Q: What surface does this nanobody cover on 2-(R)-hydroxypropyl-CoM dehydrogenase?

Target: MSGRLSGKIAIITGAGQQPGSTPGNGRATAIRFAQEGATCVLVDINRDFAEETREMIGEDKALVLAADVTEEAACRNIVGETLDTFGRIDILHNNVGMSKGDRATTDLDADVWDRIMTLNLKSMFMLCKAALPSMRERRSGSIINISSTSSLSMRPTVAYKTSKGAINTFTQHIAAENARFGVRANVIVPGLIDTPMAIERRAAETGRTREEIRAERDAMVPMGHMGEALDVANAAVFLASDEAKYITGALLPVDGGLLLKRG

Starting binder: EVQLLESGGGLVQPGGSLRLSCAASGFYFEEWVMSWVRQAPGKGPEWVSGIAGPGDKTYYADSVKGRFTISRDNSKNTLYLQMNSLRAEDTAVYYCARMEPDDDYLGYGYRGQGTLVTVSS

This is the structural model for those sequences.
């Protein structure tokens, strides 16, 4: 019987999603956390998208906070509202990220670099900064930061992979810094996952069918298919749970072997 | 280092045929999805065709289906594009590309310098 996160309070960023035929990683993670007994604080810049996730979870198991995580005051408020409502924070799942507008180094506008770095990296720093004092005081907490296989492999565009590599290093720093307080911090490193962001954006921008895009992405993966958002969510459940009590500073690939490709 | 060298372009009359080749080196060619991308003068890049590492699955843009055939010879590290029933709108520089995981729509990370195909009377 599930209950691996019973009684835990979890903040999940990027917990809503744009429409699509498959779930996004943040929504899937929030649903799995709730199924395991967690109470979820669902953060998204679009309130309606997060409310849809809350409907799937059940109203008594989730709180929606519409917020722009690029603003430090908003990050402090997310943590403050969580503490005011529930008195604790057990899990911080930092999932927000984007790559739109990324280019090769010499072609990339510095403003686009700043936007990507702010959304992908700075937001995680600000939320961790806000949440860690409470976790330290309670001597308990699990931070899960979503990176990417692009942080560890070649990618022709520069800002996204740099931000994701920085997330890896940042997470290991806070893991070491907070280990003596019993607070853990780990990275999930997703490969090619079948999400609306991955498929719908490419379809819109290239004019290719969704089926063509999915088939081509499946072919890149050693296991022969893309992962699902549930694959990422299940890894997050494990890292959030007490089953992972001795795991901190880890980079956990969820990639169907993608990082093992040679060349 | 990854190298991709396209060849086989040229001038051809409408209705004609050409076969493009791409010599690959510096990586384990058989493990990678390969693609052809073309760029007509004054236009952005257009994906043409793709092929899985083993060569068992092929993909085509609607504009070339039935006229173009992608293939590969993994023993020779070579990618091919057979282009039949060529039309003026097929005029472009054709690039061989290695499909990178998590690539944005704007580009394929490793591509050659291209080979020009001109379809004209």
């Amino acid at each position: 019987m599930s209950g691996r996160l019973s009684g835990k309070i979890a903040i999940i960023t990027g917990a809503g999603q744009q429409p699509g035929s498959t779930p996004g990683n943040g929504r899937a993670t929030a649903i799995r956390f709730a199924q395991e007994g967690a109470t979820c604080v669902l953060v998204d810049i679009n309130r309606d998208f997060a409310e849809e996730t809350r409907e799937m979870i059940g109203e008594d198991k989730a709180l929606v906070l519409a917020a722009d995580v690029t603003e430090e005051a908003a990050c402090r408020n997310i943590v403050g509202e969580t503490l005011d409502t529930f008195g604790r924070i057990d899990i911080l799942h930092n999932n927000v990220g984007m790559s739109k507008g990324d280019r090769a180094t010499t072609d990339l506008d510095a403003d686009v670099w700043d936007r990507i770095m702010t959304l992908n990296l700075k937001s995680m720093f600000m939320l961790c900064k806000a949440a860690l004092p409470s976790m330290r005081e309670r001597r308990s907490g699990s931070i899960i930061n979503i990176s990417s296989t692009s942080s560890l492999s070649m990618r022709p565009t520069v800002a996204y992979k740099t931000s994701k590599g920085a997330i890896n290093t940042f997470t290991q720093h806070i893991a070491a810094e907070n280990a003596r307080f019993g607070v853990r911090a780990n990275v999930i490193v997703p490969g090619l996952i079948d999400t609306p962001m991955a498929i719908e954006r490419r379809a819109a921008e290239t004019g290719r069918t969704r089926e063509e895009i999915r088939a081509e992405r499946d072919a890149m993966v050693p296991m022969g298919h893309m992962g699902e958002a549930l694959d990422v969510a299940n890894a997050a459940v494990f890292l959030a749970s007490d089953e992972a009590k001795y795991i901190t500073g880890a980079l956990l690939p969820v990639d169907g072997g993608l990082l093992l490709k040679r060349g | 280092e990854v190298q991709l060298l396209e060849s086989g372009g040229g001038l051809v009359q409408p209705g004609g045929s050409l076969r493009l080749s791409c010599a690959a080196s510096g990586f384990y060619f058989e493990e990678w999805v390969m693609s052809w991308v073309r760029q007509a003068p004054g236009k952005g890049p257009e994906w043409v065709s793709g092929i899985a590492g083993p060569g068992d699955k092929t993909y085509y843009a609607d504009s070339v289906k039935g006229r173009f055939t992608i293939s590969r010879d993994n023993s020779k590290n070579t990618l091919y594009l057979q282009m039949n029933s060529l039309r003026a709108e097929d005029t472009a520089v054709y690039y061989c590309a290695r499909m990178e995981p998590d690539d944005d729509y704007l580009g394929y990370g490793y591509r050659g310098q291209g080979t020009l195909v001109t379809v004209s009377s």

A: It covers a helical face around target Glu216, Ala219 and Met220, a neighboring region with Thr149, Pro156 and Arg202, and the tail at Lys261 and Arg262. The binder's CDR1 loop meets the tail and helix, while CDR3 reaches into the neighboring region. All structures and binding outcomes here are computed, not measured. Numbering runs sequentially along each chain, without an antibody scheme.

Q: Is the effect of E31R on affinity positive, negative, or null?

A: Negative, as predicted. Binder Glu31 in CDR1 forms a salt bridge with target Arg262. The variant cannot be placed reliably, but repulsion between two arginines is a plausible cause. The starting design remains the incumbent, the best so far.

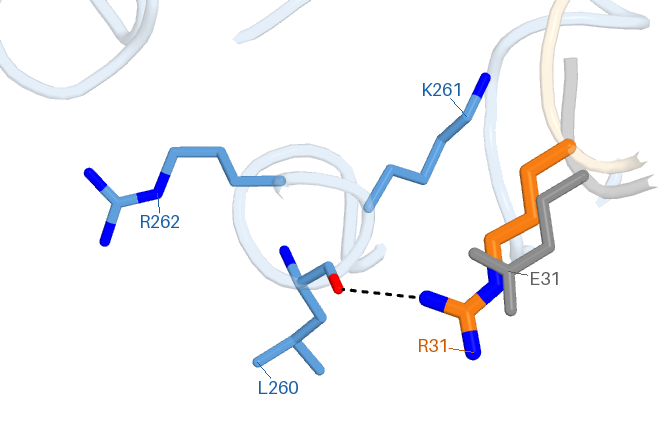
E31R beside target Lys261 and Arg262, with the old side chain gray, the new orange and target residues blue. Only one of the repeated predictions is pictured each time, with dashes for its possible hydrogen bonds; the text counts only contacts that most of the models share.

Q: Should I prioritize R98H/D103M when choosing which binders to make?

A: No, predicted binding falls. In CDR3, Arg98 grazes target Gly263, while Asp103 rests against target Pro156 and hydrogen-bonds through its backbone to Arg202. With two replacements and no dependable structure, neither can be singled out.

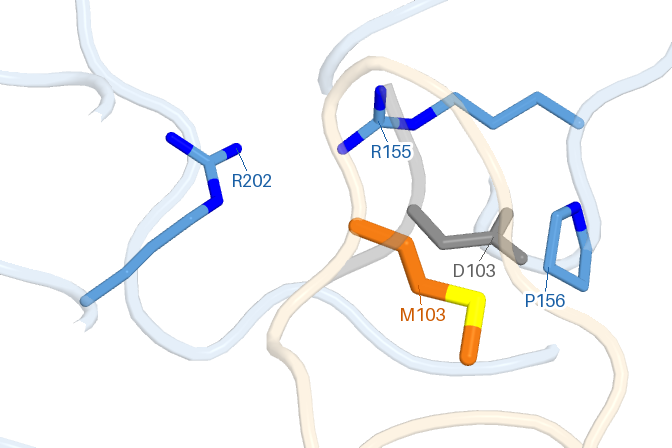
D103M near target Arg155, Pro156 and Arg202.

Q: Rate Y28I/R98K: helps, hurts, or neutral?

A: Hurts, in the prediction. Tyr28 in CDR1 lies against target Arg262. Lysine preserves the charge at 98, whereas isoleucine removes a ring suited to arginine's flat end. That loss may matter, though the variant's placement is uncertain.

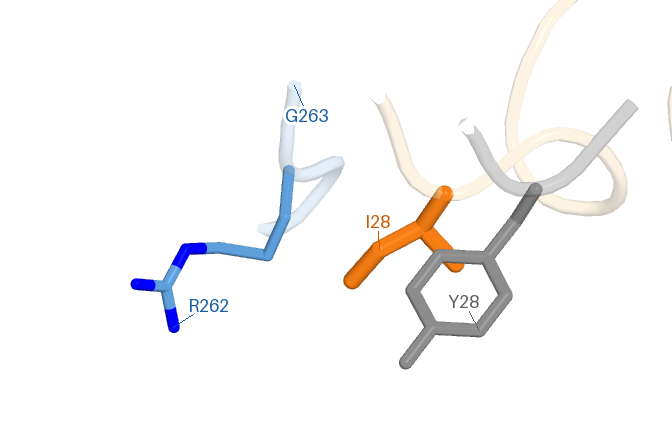
Y28I beside target Arg262 and Gly263.

Q: Does W32Y/E100D help or hurt?

A: It hurts predicted binding. Binder Trp32 leans on target Lys261 and hydrogen-bonds to the Arg262 backbone, and binder Glu100 touches target Pro156. The smaller replacements might fall short of these partners, but no trustworthy structure confirms it.

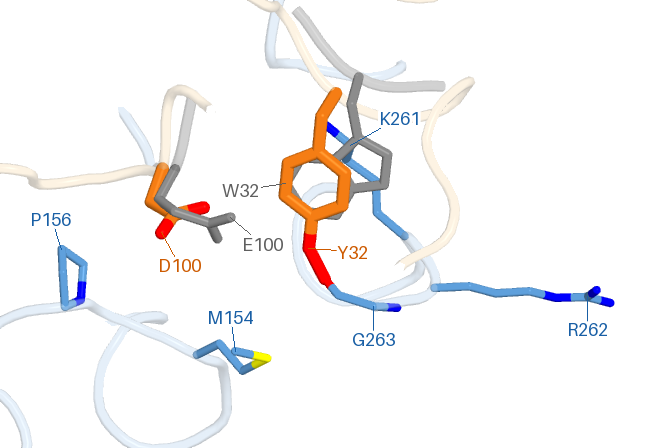
W32Y/E100D with target Pro156, Lys261 and Arg262.

Q: Does P101G weaken or strengthen the association with the target?

A: It is predicted to strengthen it greatly, and this variant becomes the incumbent. Pro101 in CDR3 sits against target Leu192 and Leu258, which glycine only skims. Binder Glu100 also leaves target Pro156, but binder Asp102 now nestles against target Thr149, and binder Asp103 gains packing and a hydrogen bond with target Ser148. Exchanging rigid proline for flexible glycine probably lets the loop seat these aspartates better.

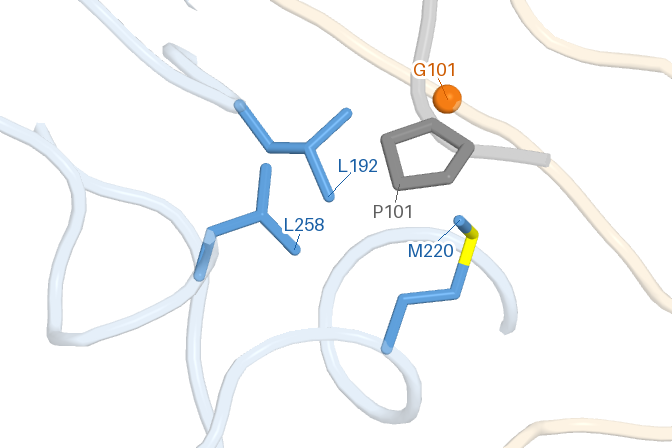
P101G near target Leu192, Met220 and Leu258.

Q: Could V33A/L106G cost the binder some of its grip?

A: Yes, the modelled grip loosens sharply. At binder position 33, alanine keeps valine's contact with target Ala219 but loses Met220. Leu106 in CDR3 lies against target Arg202 and Met220, whereas glycine finds no lasting partner. Binder Asp102 gains a backbone hydrogen bond to target Arg202 but loses its packing on Thr149 and Ser150, and binder Asp103 loses its bond to Ser148, suggesting a shifted loop.

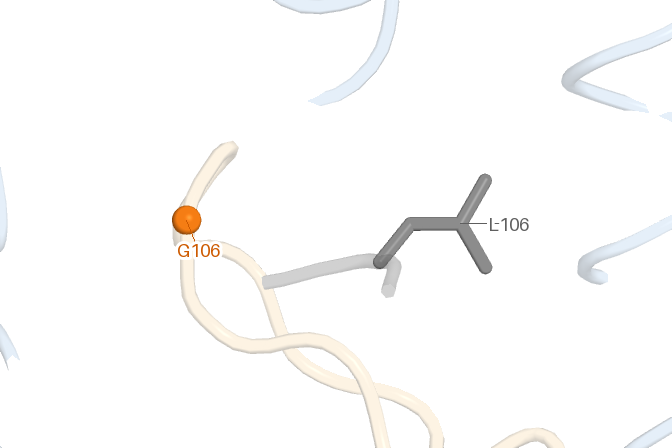
L106G, with the old binder laid onto the new pose and no target residue close enough to draw.

Q: Is the effect of E31L/Y105M positive, negative, or null?

A: Strongly negative for computed affinity. Leucine cannot reproduce binder Glu31's salt bridge to target Arg262, and methionine lacks the ring that binder Tyr105 sets against target Arg155 and Pro156. Either loss could contribute, as the variant has no reliable bound arrangement.

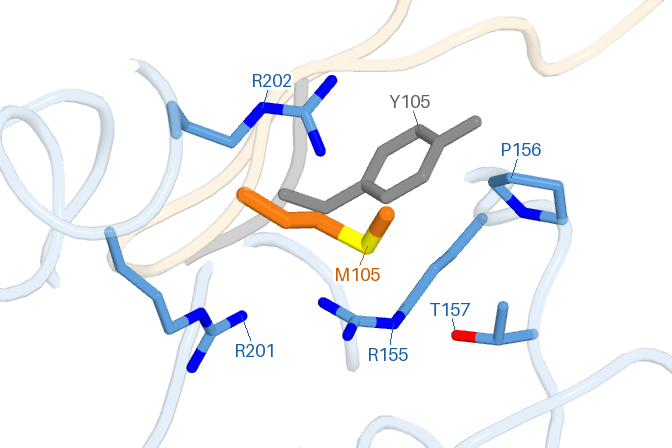
Y105M near target Arg155, Pro156 and Arg202.

Q: Should I prioritize L106G on its own?

A: No, binding is expected to fall. Glycine gives up leucine's contact with target Met220 and merely brushes Arg202. Binder Asp103 also loses packing against target Tyr160, and binder Asp104 a backbone hydrogen bond to Arg202. A side chain at 106 seems both to cover the target and to brace the loop.

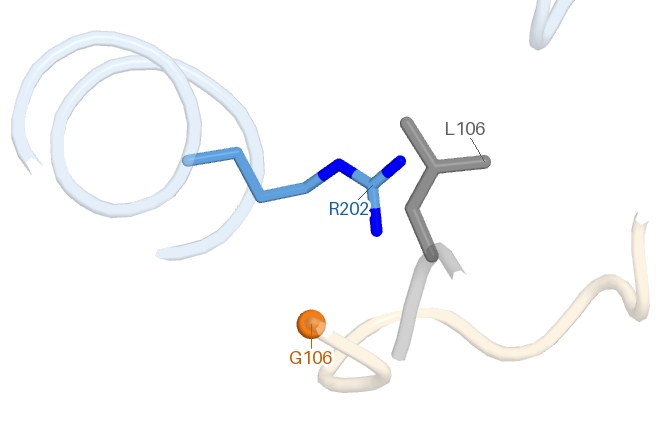
L106G beside target Arg202, with the old binder laid onto the new pose.

Q: How does Y28I alone rate: helps, hurts, or neutral?

A: Hurts, by prediction. Isoleucine loses tyrosine's contact with target Arg262, and binder Glu31 loses its salt bridge, hydrogen bond and packing there too. The ring may hold that arginine where the glutamate can reach it.

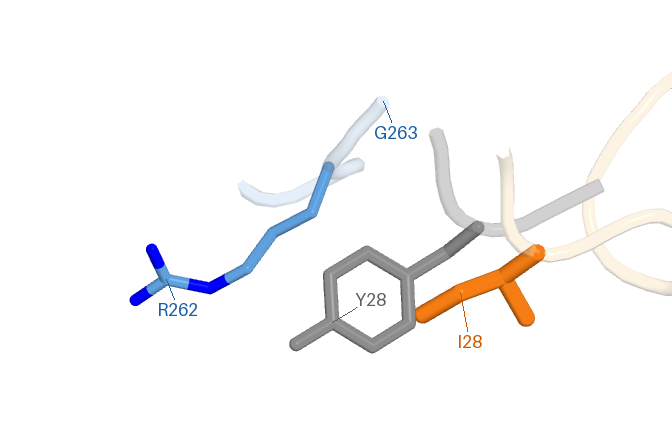
Y28I with target Arg262 and Gly263.

Q: Does V33N/R98H help or hurt?

A: It hurts predicted binding badly. Binder Val33 meets target Ala219 and Met220, a nonpolar patch that probably suits asparagine poorly. Binder Arg98 hardly reaches target Gly263, but might support its own loop. No convincing complex emerges to separate these possibilities.

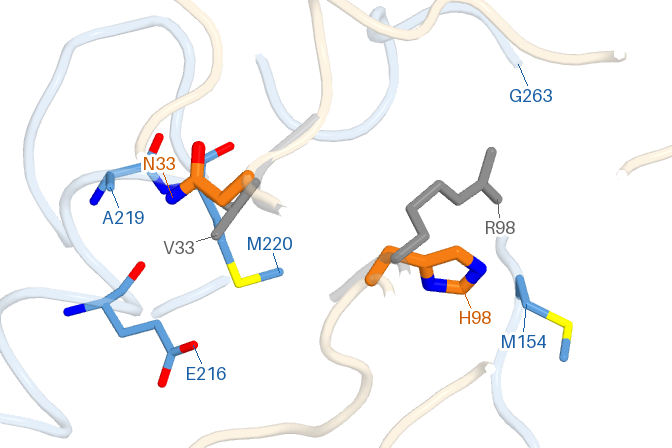
V33N/R98H laid onto the earlier design's pose, near target Ala219, Met220 and Gly263.

Q: Does M99R/E100D weaken or strengthen the association?

A: It weakens the modelled association. Binder Met99 touches target Glu216; arginine adds a salt bridge there and contact with Met220, but approaches the like charge of target Arg202. Binder position 100 stays marginal, while Asp102 and Asp103 lose contacts with target Thr149 and Ser148, respectively. Repulsion and loop disturbance may outweigh the new bridge.

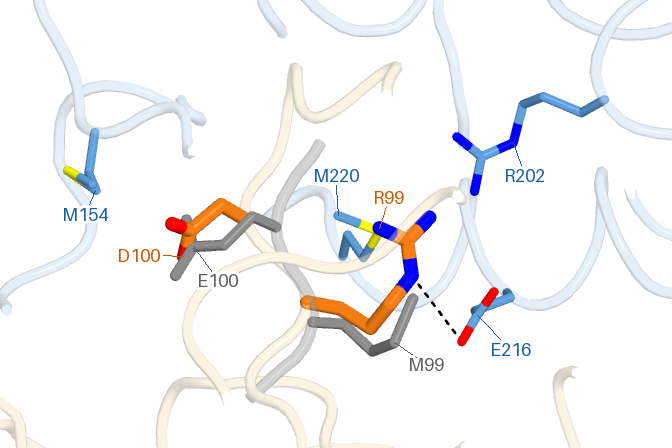
M99R/E100D among target Arg202, Glu216 and Met220.

Q: Could F27N/D102N cost the binder some grip?

A: Yes, the predicted grip loosens. Binder Asn102 trades aspartate's salt bridge with target Arg155 for hydrogen bonds to Thr149, Ser153 and the backbones of Ser150 and Met154. In CDR1, Asn27 loses phenylalanine's contact with target Gly263, and Trp32 loses its Lys261 contact and Arg262 hydrogen bond. The added bonds apparently do not repay the combined losses.

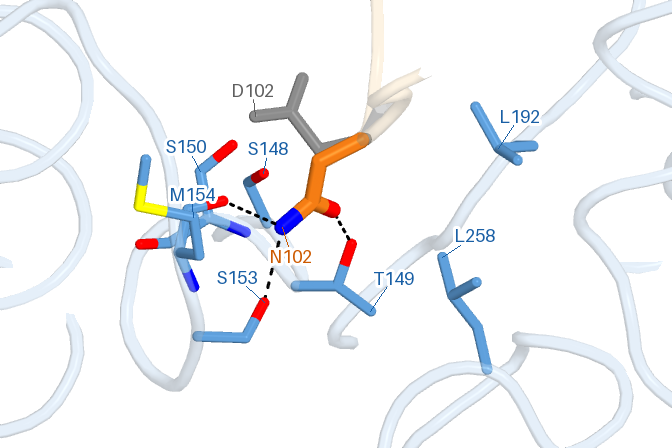
D102N beside target Thr149, Ser150, Ser153 and Met154.

Q: Is the effect of G101F/D103W positive, negative, or null?

A: Negative, with a large predicted drop. Binder Gly101 lies just by target Leu192, Met220 and Leu258, and binder Asp103 hydrogen-bonds to target Ser148 and Tyr160. Two bulky rings could crowd the loop while removing those bonds, although the variant's position is unresolved.

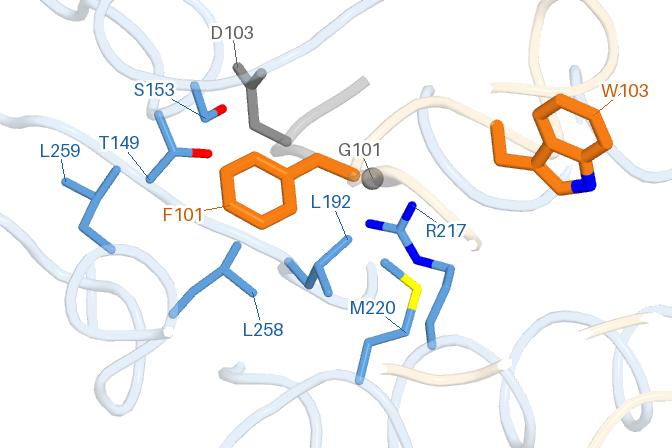
G101F/D103W laid onto the earlier design's pose, near target Thr149, Leu192, Met220 and Leu258.

Q: Should I prioritize V33A/G109Q?

A: Yes, predicted binding rises, and both replacements join the incumbent. Binder Ala33 here keeps valine's contacts with target Ala219 and Met220. In CDR3, Gly109 only grazes target Met154, whereas glutamine reaches Pro156. Binder Lys57 and Leu106 gain hydrogen bonds to target Gly224 and Arg202, respectively, while binder Tyr59 and Asp104 lose theirs to Ala215 and Arg202. V33A also appears in the unfavorable pairing with L106G, so alanine looks tolerable, but its own contribution is unknown.

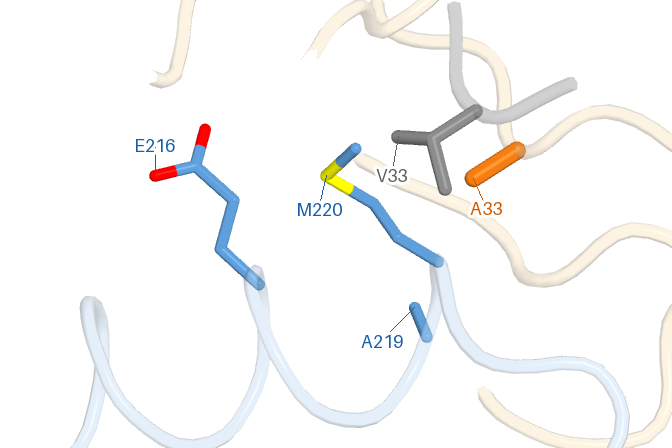
V33A facing target Glu216, Ala219 and Met220.

Q: Rate M99L/L106Q: helps, hurts, or neutral?

A: Helps, as computed, and the incumbent takes both. Binder Leu99 retains methionine's contacts with target Glu216 and Met220. Binder Gln106 gives up leucine's packing against target Arg202 and Glu216, but keeps the Met220 contact and the backbone hydrogen bond to Arg202, and adds a hydrogen bond to Arg217. Unlike glycine, glutamine offers reach and a polar tip, which may suit this charged neighborhood, though the gain belongs to the pair.

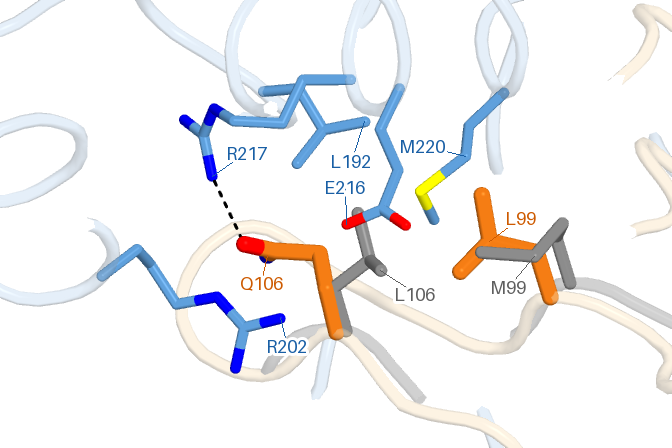
M99L/L106Q among target Arg202, Glu216, Arg217 and Met220.

Q: Does W32M/D102Y help or hurt?

A: It hurts severely in the prediction. Binder Trp32 spans target Lys261, Arg262 and Gly263 and hydrogen-bonds to the Arg262 backbone; methionine retains only Lys261. Binder Tyr102 lies against target Ser150, Ser153 and Arg155, but forfeits aspartate's salt bridge to Arg155. New packing seems a poor substitute for those interactions.

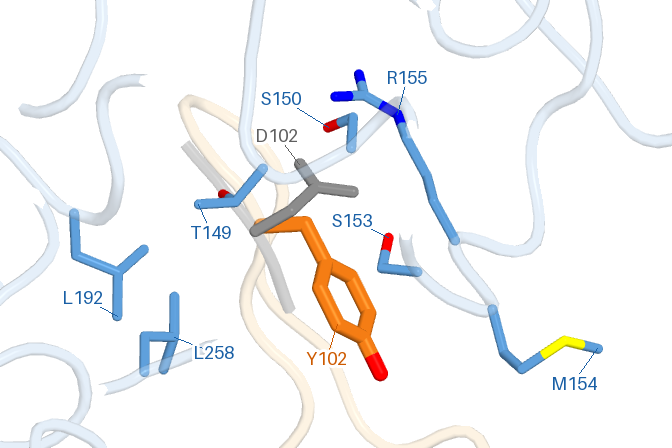
D102Y near target Ser150, Ser153 and Arg155.

Q: Which design comes out best overall?

A: The one carrying V33A/M99L/P101G/L106Q/G109Q. It is predicted to bind far better than the start, with a confidently modelled interface.

Its sequence: EVQLLESGGGLVQPGGSLRLSCAASGFYFEEWAMSWVRQAPGKGPEWVSGIAGPGDKTYYADSVKGRFTISRDNSKNTLYLQMNSLRAEDTAVYYCARLEGDDDYQGYQYRGQGTLVTVSS

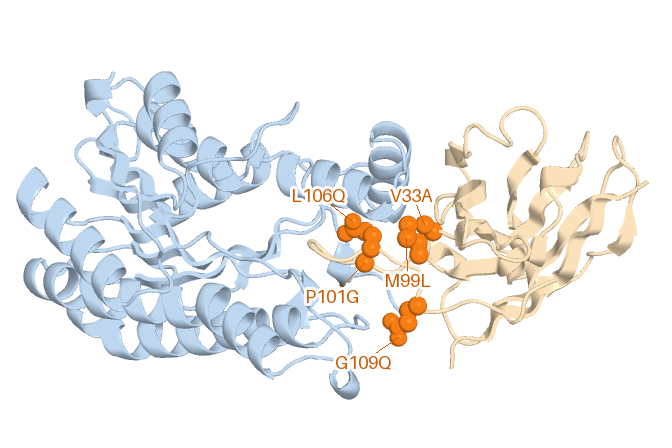
The whole final complex, with the target pale blue, the binder pale orange and side chains that differ from the start as orange spheres.

Q: What does this target want from a binder?

A: At the target's tail, the predictions favor aromatic and acidic side chains around Arg262, supplied by binder Tyr28, Glu31 and Trp32.

In CDR3, they favor glycine at 101, the only improvement isolated to a single replacement, followed by an acidic run. Binder Asp102 pairs with target Arg155, Asp103 hydrogen-bonds to target Ser148 and Tyr160, and Asp104 pairs with target Arg155 and Arg201. Binder Tyr105 adds a ring against target Arg155 and Pro156.

Along the helix bearing target Ala219 and Met220, they favor a small nonpolar residue at binder position 33, an uncharged hydrophobic one at 99, and a side chain at 106 long enough to reach Met220, such as glutamine, which also bonds to target Arg217.

They disfavor a positive charge at 31, isoleucine in place of the ring at 28, and glycine at 106. Paired trials also caution, less decisively, against bulky residues at 101 to 103, removing the charge at 102, shrinking Trp32, and placing asparagine at 33 or arginine at 99.